The target was an ArnR1-like winged helix-turn-helix domain-containing protein.

Target sequence: MGSPSPPDRPDLFVVARFLERLWREGEPMVKTRLQVAANVNYDVFAKYLAWFQSRGLVNLESDADGRDRVAITEKGKRAYRQLVEWINEFVRGERMDGPLWR

Starting nanobody, numbered sequentially along the chain: QGQLVESGGGLVQPGGSLRLSCADAGDEFRFYTVAWYRQAPGKERELVARIYSGGGTKYADFVKGRFTISRDNAKSTLYLQMNSLKPEDTAMYYCARIFDGLSGDSYAYWGQGTRVTVSA

A model of the two together, with the target as the first chain:
Amino acid sequence: MGSPSPPDRPDLFVVARFLERLWREGEPMVKTRLQVAANVNYDVFAKYLAWFQSRGLVNLESDADGRDRVAITEKGKRAYRQLVEWINEFVRGERMDGPLWR
Amino acid sequence: QGQLVESGGGLVQPGGSLRLSCADAGDEFRFYTVAWYRQAPGKERELVARIYSGGGTKYADFVKGRFTISRDNAKSTLYLQMNSLKPEDTAMYYCARIFDGLSGDSYAYWGQGTRVTVSA
């Protein structure tokens, strides 16, 4: 069975939200847990996952009990950072929070 | 992530000028929002100015018109030109790399600071 085709023109806010969830996790996530966290139906999830893989933004790994896990790559982290920086500058404007961590 | 090193602080008279610099030893400077913060004795650290990776800037209300933030991505250096200094500007000035996540979390990496003293 072949992989689902990636979307031609992915929604970049959806891309950013998926990548943020993986970035915040800090370790590979069980695939079904990522889908739940992303709050999208399976067809949408599968298309975006295929797109992430095709661009080298994530890797799929199998764990010892046979479950697929999704891991963000270093390229994926860069893509996330750059996309969110662009959104913050040109769409959202500045967010001024309290003390920041080191 | 590279270390941030501030310089250019010192003692000046009211009305004087200073130019602060912040060198980023890392190789990803151009991708970050970078900012100057300050902390006066007994006060919380507060934003002075920030500059986005695309060059957009924002200033705290108290510095509008007197300070200019700029960056040189080729040299991985952040600047703050401070003019018309007032005694109220006396503080430790910190350079920071900032990342504001979509979920509202903010992250910063801080330099060690450079001291600015404005007194007659």

All structures were modelled, so every effect on binding is a prediction, not a measurement.

## Trial 1: Gly101→Glu/Leu102→Asn

In the binder's CDR3, Gly101 only grazed the target, while Leu102 lay against target Ala16, Glu20, Val84 and Arg92. The double variant was predicted to bind far less strongly than the starting nanobody, which remained the working design. It could not be placed reliably on the target. Lost hydrophobic contact at 102 or crowding by glutamate at 101 could each have been responsible.

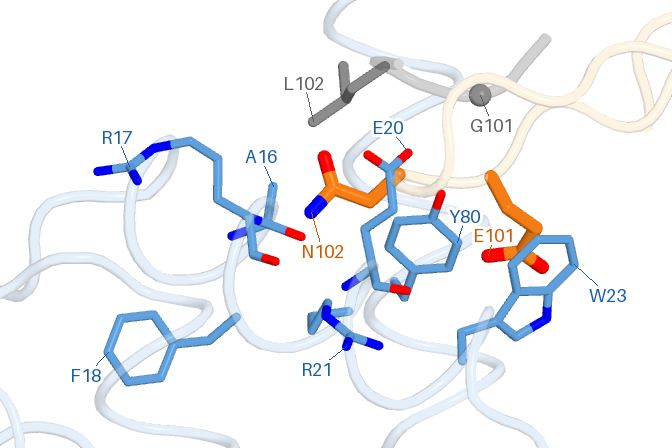
Gly101→Glu/Leu102→Asn laid onto the earlier pose, with old side chains gray, new ones orange, and target residues including Ala16, Glu20 and Tyr80 blue. In every panel, a dashed line is a polar contact in that particular model; some don't hold up in repeat predictions, and the text doesn't count them.

## Trial 2: Leu102→Gln

This replacement changed only the leucine resting on target Ala16 and Val84, to a polar residue of similar size. The computed verdict was destabilizing for binding, and leucine stayed. No dependable binding geometry emerged. The partly hydrophobic site probably offered an amide too little in return for shedding its water.

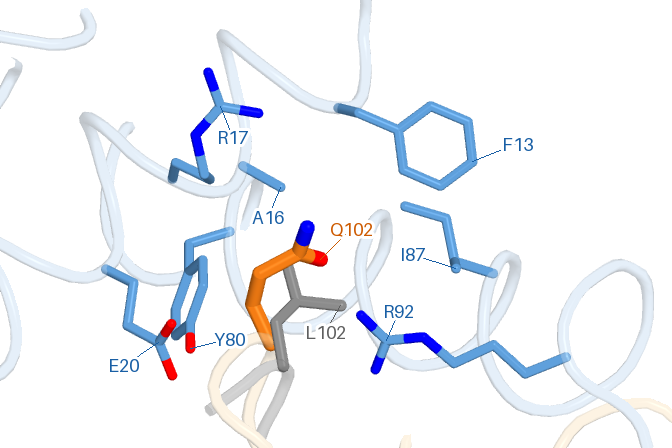
Leu102→Gln among target Phe13, Ala16, Arg17, Glu20, Tyr80, Ile87 and Arg92.

## Trial 3: Ser103→Asn

Ser103 in CDR3 hydrogen-bonded to target Glu20 and Arg24. With asparagine, predicted engagement remained steady, and the replacement was not kept. Asn103 lost the bond to Arg24 but held Glu20 through both backbone and side chain, which may have been enough.

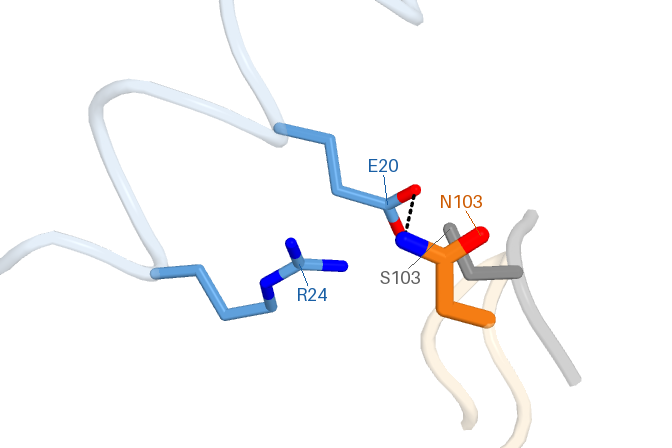
Ser103→Asn beside target Glu20 and Arg24.

## Trial 4: Arg50→Phe/Leu102→Phe

Arg50 in CDR2 had no consistent partner on the target, and Leu102 occupied the site between target Ala16 and Val84. In the models, this variant seemed to bind more strongly, and it became the working design.

Phe50 met target Met96 and Trp101. Phe102 reached further, to target Phe13, Arg17 and Ile87, while its backbone bonded to target Tyr80 and Arg92 as well as Glu20. Both rings plausibly buried more nonpolar surface, but neither replacement was tried alone, so the gain belonged to the pair.

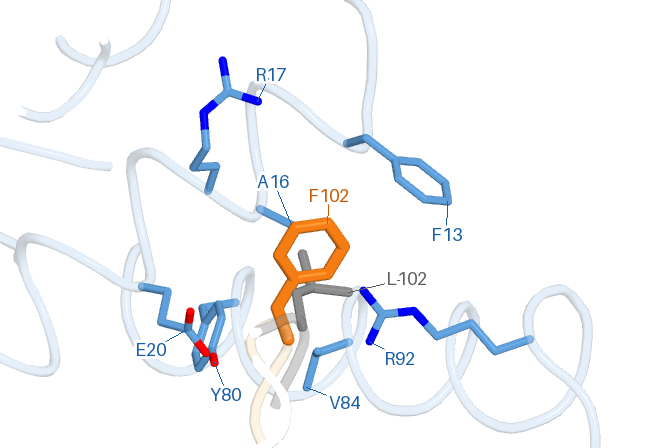
Leu102→Phe among target Phe13, Ala16, Arg17, Glu20, Tyr80, Val84 and Arg92.

## Trial 5: Asp105→Trp/Tyr107→Ile

In CDR3, Asp105 formed a salt bridge with target Arg24, and Tyr107 brushed target Trp23 and Leu100. The pair was computed to be neutral for binding and was set aside. Trp105 leaned on target Leu100, Ile107 made no lasting contact, and the binder shifted. New salt bridges from binder Glu28 and Arg30 to target Lys77 and Glu74 may have offset the lost one.

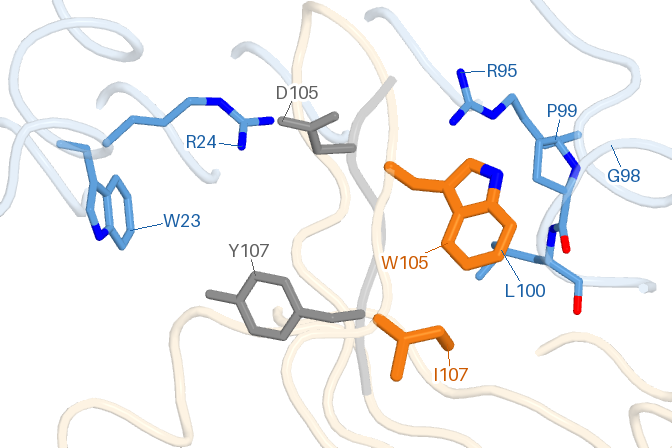
Asp105→Trp/Tyr107→Ile near target Trp23, Arg24, Arg95 and Leu100.

## Trial 6: Tyr107→Val

Here only the tyrosine skimming target Trp23 and Leu100 was replaced. Engagement was expected to hold steady, and the working design kept its tyrosine. Val107 just reached target Leu100, suggesting that the ring contributed little at this edge of the interface.

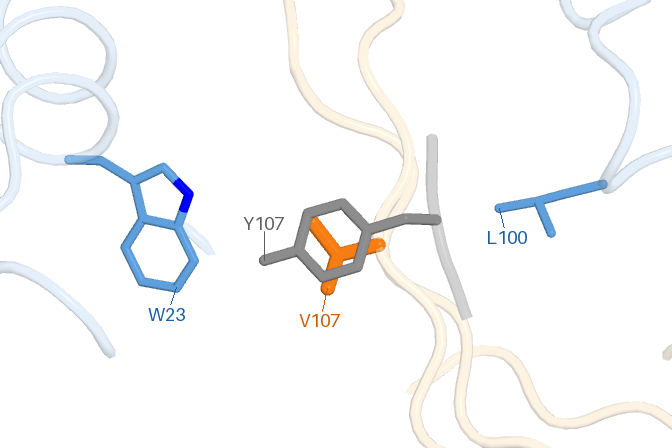
Tyr107→Val beside target Trp23 and Leu100.

## Trial 7: Phe99→Leu/Phe102→Gly

Phe99 in CDR3 rested on target Trp23 and Tyr80, and Phe102 filled the site lined by target Phe13, Ala16, Val84 and Ile87. The variant was predicted to bind far less strongly than the working design and was dropped. Its position on the target was uncertain. Emptying the site at 102 and making the loop more flexible was a likely cause, though Leu99 may have contributed.

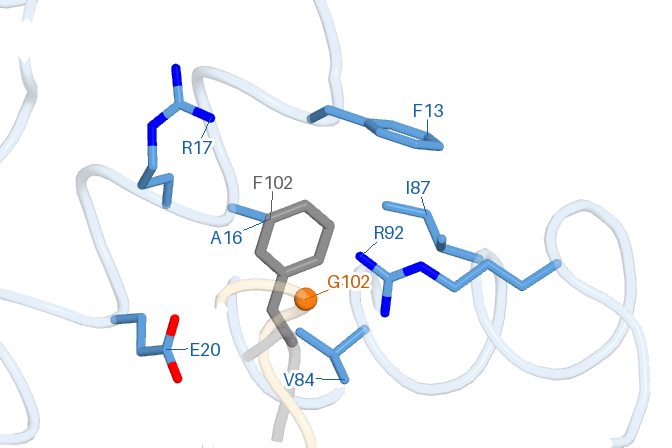
Phe102→Gly among target Phe13, Ala16, Arg17, Val84, Ile87 and Arg92.

## Trial 8: Ser53→Thr/Phe99→His

Ser53 in CDR2 hydrogen-bonded to target Glu85, while Phe99 lay against target Trp23 and Tyr80. The predicted effect on binding was neutral, and neither replacement was carried forward. Thr53, which also has a hydroxyl, preserved the bonds to Glu85, but His99 found no stable partner. The binder moved and its Phe31 reached target Trp23, perhaps standing in for the lost phenyl ring.

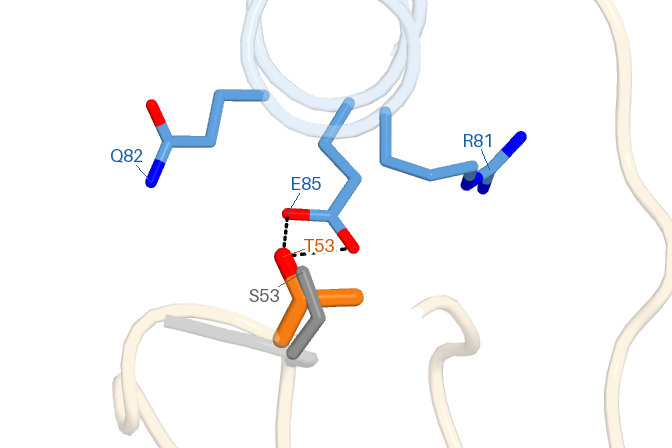
Ser53→Thr near target Arg81, Gln82 and Glu85, with the old binder laid onto the new pose.

## Trial 9: Ser106→Asp

Ser106 in CDR3 touched target Trp101. Modelled engagement stayed about level with aspartate, so serine remained. Asp106 contacted target Pro99 and formed a salt bridge with target Arg102. Binder Leu47 meanwhile lost its hold on that arginine, possibly cancelling the benefit.

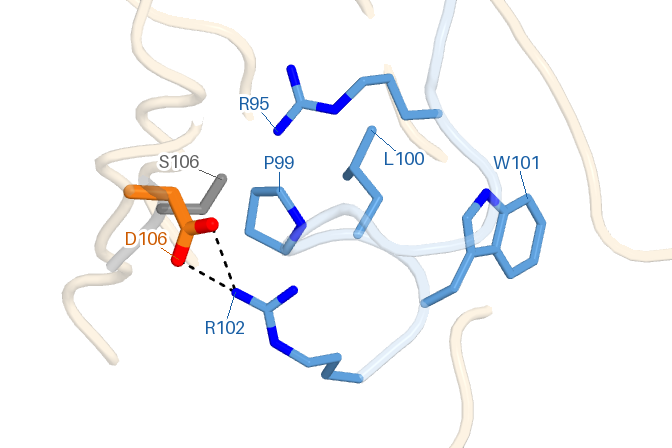
Ser106→Asp near target Pro99, Trp101 and Arg102.

## Trial 10: Gly55→Asn

Gly55 in CDR2 made only glancing contact with target Glu89. The modelled variant seemed to bind about as strongly as the working design and was not adopted. Asn55 was just as loosely associated with Glu89, so its side chain apparently had room but little to do.

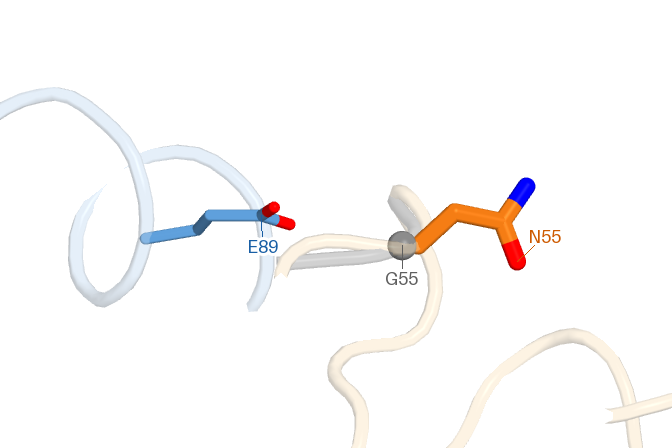
Gly55→Asn beside target Glu89.

## Trial 11: Ile98→Tyr

Ile98, near the start of CDR3, sat against target Trp101. Tyrosine was computed to destabilize binding and was discarded. Tyr98 met target Pro99 and Leu100 instead, and the binder shifted. Its Phe31, Tyr32 and Thr33 lost contacts with target Gln82, Arg81 and Glu85, although new salt bridges formed elsewhere. The ring was probably too bulky for the earlier arrangement.

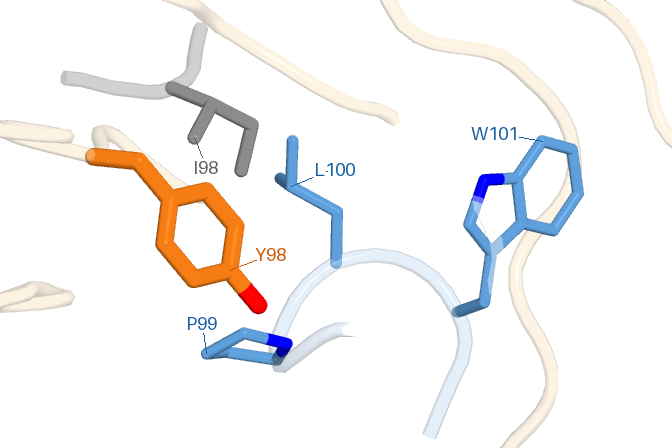
Ile98→Tyr beside target Pro99, Leu100 and Trp101.

## Trial 12: Ile98→Val

The same isoleucine beside target Trp101 was shortened by one carbon. Predicted engagement intensified, and this variant became the working design. Val98 touched both Leu100 and Trp101 of the target. Binder Phe99 gained contact with target Val84 and Glu85, while binder Ser53 lost its bonds to Glu85. Together with the tyrosine result, this suggested that a small side chain at 98 let the surfaces fit more closely.

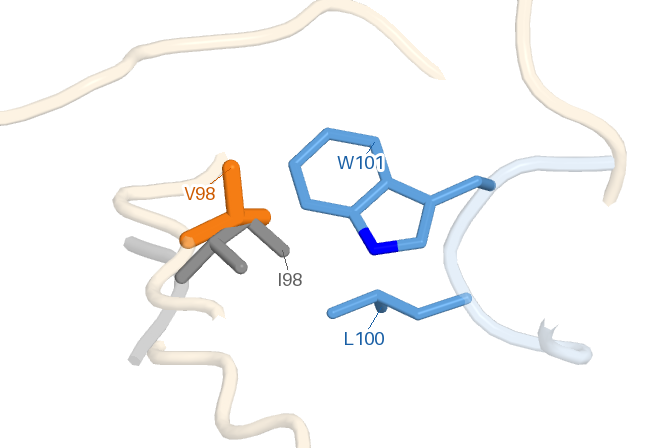
Ile98→Val beside target Leu100 and Trp101.

## Trial 13: Asp100→Ile

Asp100 in CDR3 formed a salt bridge with target Arg95, a hydrogen bond with target Trp101 and a backbone bond with target Asn88. The computed verdict on isoleucine was stabilizing for binding, and it joined the working design.

Ile100 kept the backbone bond and nestled against target Pro99 and Leu100. Binder Leu47 and Phe50 also closed on that leucine. Holding a charge in such nonpolar surroundings may have cost more than the aspartate's polar contacts repaid.

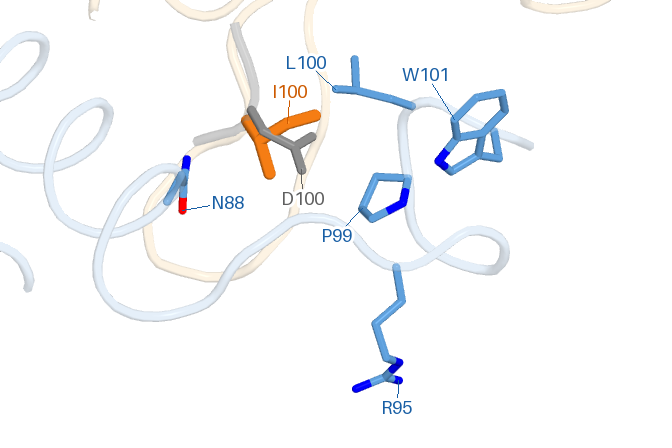
Asp100→Ile among target Asn88, Arg95, Pro99, Leu100 and Trp101.

## Trial 14: Ile100→Thr

Threonine replaced the isoleucine lying against target Pro99 and Leu100. The variant was predicted to bind about as strongly as the working design, which kept isoleucine. Thr100 retained the backbone bond to target Asn88 and traded the nonpolar contacts for a hydrogen bond to target Trp101. The earlier gain may therefore have come from removing the charge, or from the branched shape these two residues share.

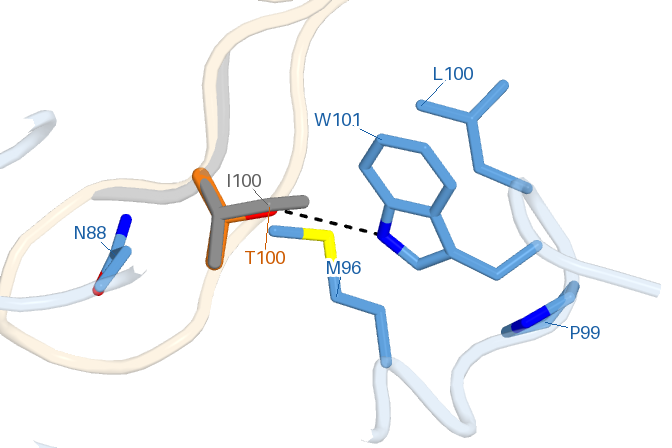
Ile100→Thr among target Asn88, Met96, Pro99, Leu100 and Trp101.

## Trial 15: Thr33→Val/Tyr107→Asp

Thr33 in CDR1 hydrogen-bonded to target Glu85, and Tyr107 now rested on target Trp23. The pair was predicted to destabilize binding and was not kept. Val33, lacking a hydroxyl, lost the bond and touched target Leu100, while Asp107 had no regular partner. Since position 107 had tolerated smaller residues, the missing bond or the new charge seemed the likelier cause, but the trial could not separate them.

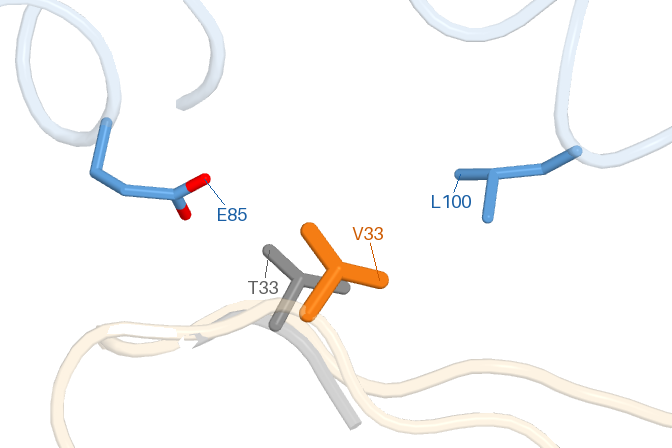
Thr33→Val near target Glu85 and Leu100.

## Trial 16: Gly54→Asn/Gly56→Arg

Both CDR2 glycines bonded to target Glu89 through their backbones. Predicted engagement faded sharply with these replacements, and the glycines stayed. Asn54 hydrogen-bonded to Glu89, and Arg56 formed salt bridges with target Glu89 and Glu94, so the new contacts did not explain the drop. The side chains may have strained a turn that needed glycine: the backbone bonds disappeared, and binder Leu47 and Phe50 came away from target Leu100.

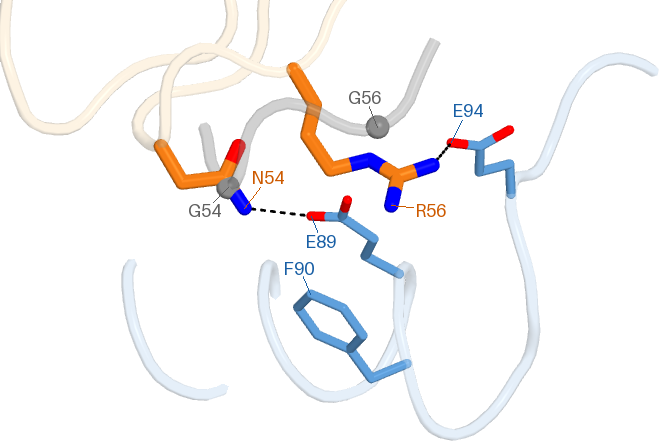
Gly54→Asn/Gly56→Arg near target Glu89, Phe90 and Glu94.

## The final design

The best design of the series carried Arg50→Phe/Ile98→Val/Asp100→Ile/Leu102→Phe and was predicted to bind far better than the start.

Final sequence: QGQLVESGGGLVQPGGSLRLSCADAGDEFRFYTVAWYRQAPGKERELVAFIYSGGGTKYADFVKGRFTISRDNAKSTLYLQMNSLKPEDTAMYYCARVFIGFSGDSYAYWGQGTRVTVSA

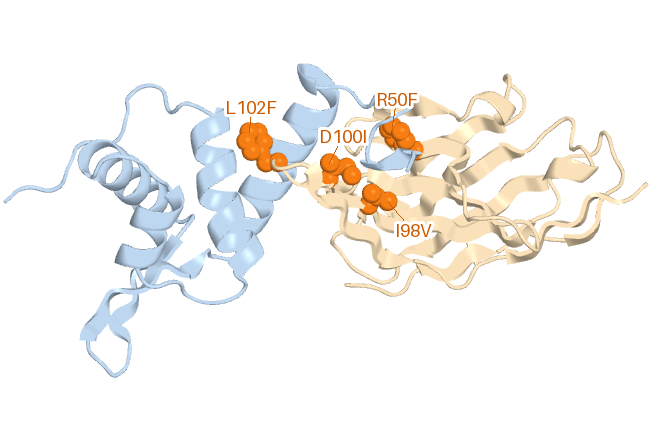
The whole final complex, with the target pale blue, the binder pale orange and side chains that differ from the start as orange spheres.

## What the predictions favored

The predictions favored a large hydrophobic residue at binder position 102, between the target helices bearing Ala16 and Val84. Around target Leu100 and Trp101, they favored a small nonpolar residue at binder position 98 and an uncharged one, isoleucine or threonine, at 100. Binder Phe50 joined that patch, although its separate contribution was unknown.

On the polar side, the preferred design held target Glu89 with the backbones of binder Gly54 and Gly56, target Glu85 with binder Thr33, and target Glu20 with binder Ser103. Binder positions 55, 103, 106 and 107 each tolerated a single replacement without gain, as did 53, 99 and 105 within pairs.

The models argued against a polar residue at binder position 102 and a bulky ring at 98. Paired replacements also counselled against glycine at 102, glutamate at 101, replacing both Gly54 and Gly56, and combining Val33 with Asp107. Added salt bridges were no guarantee of stronger predicted binding.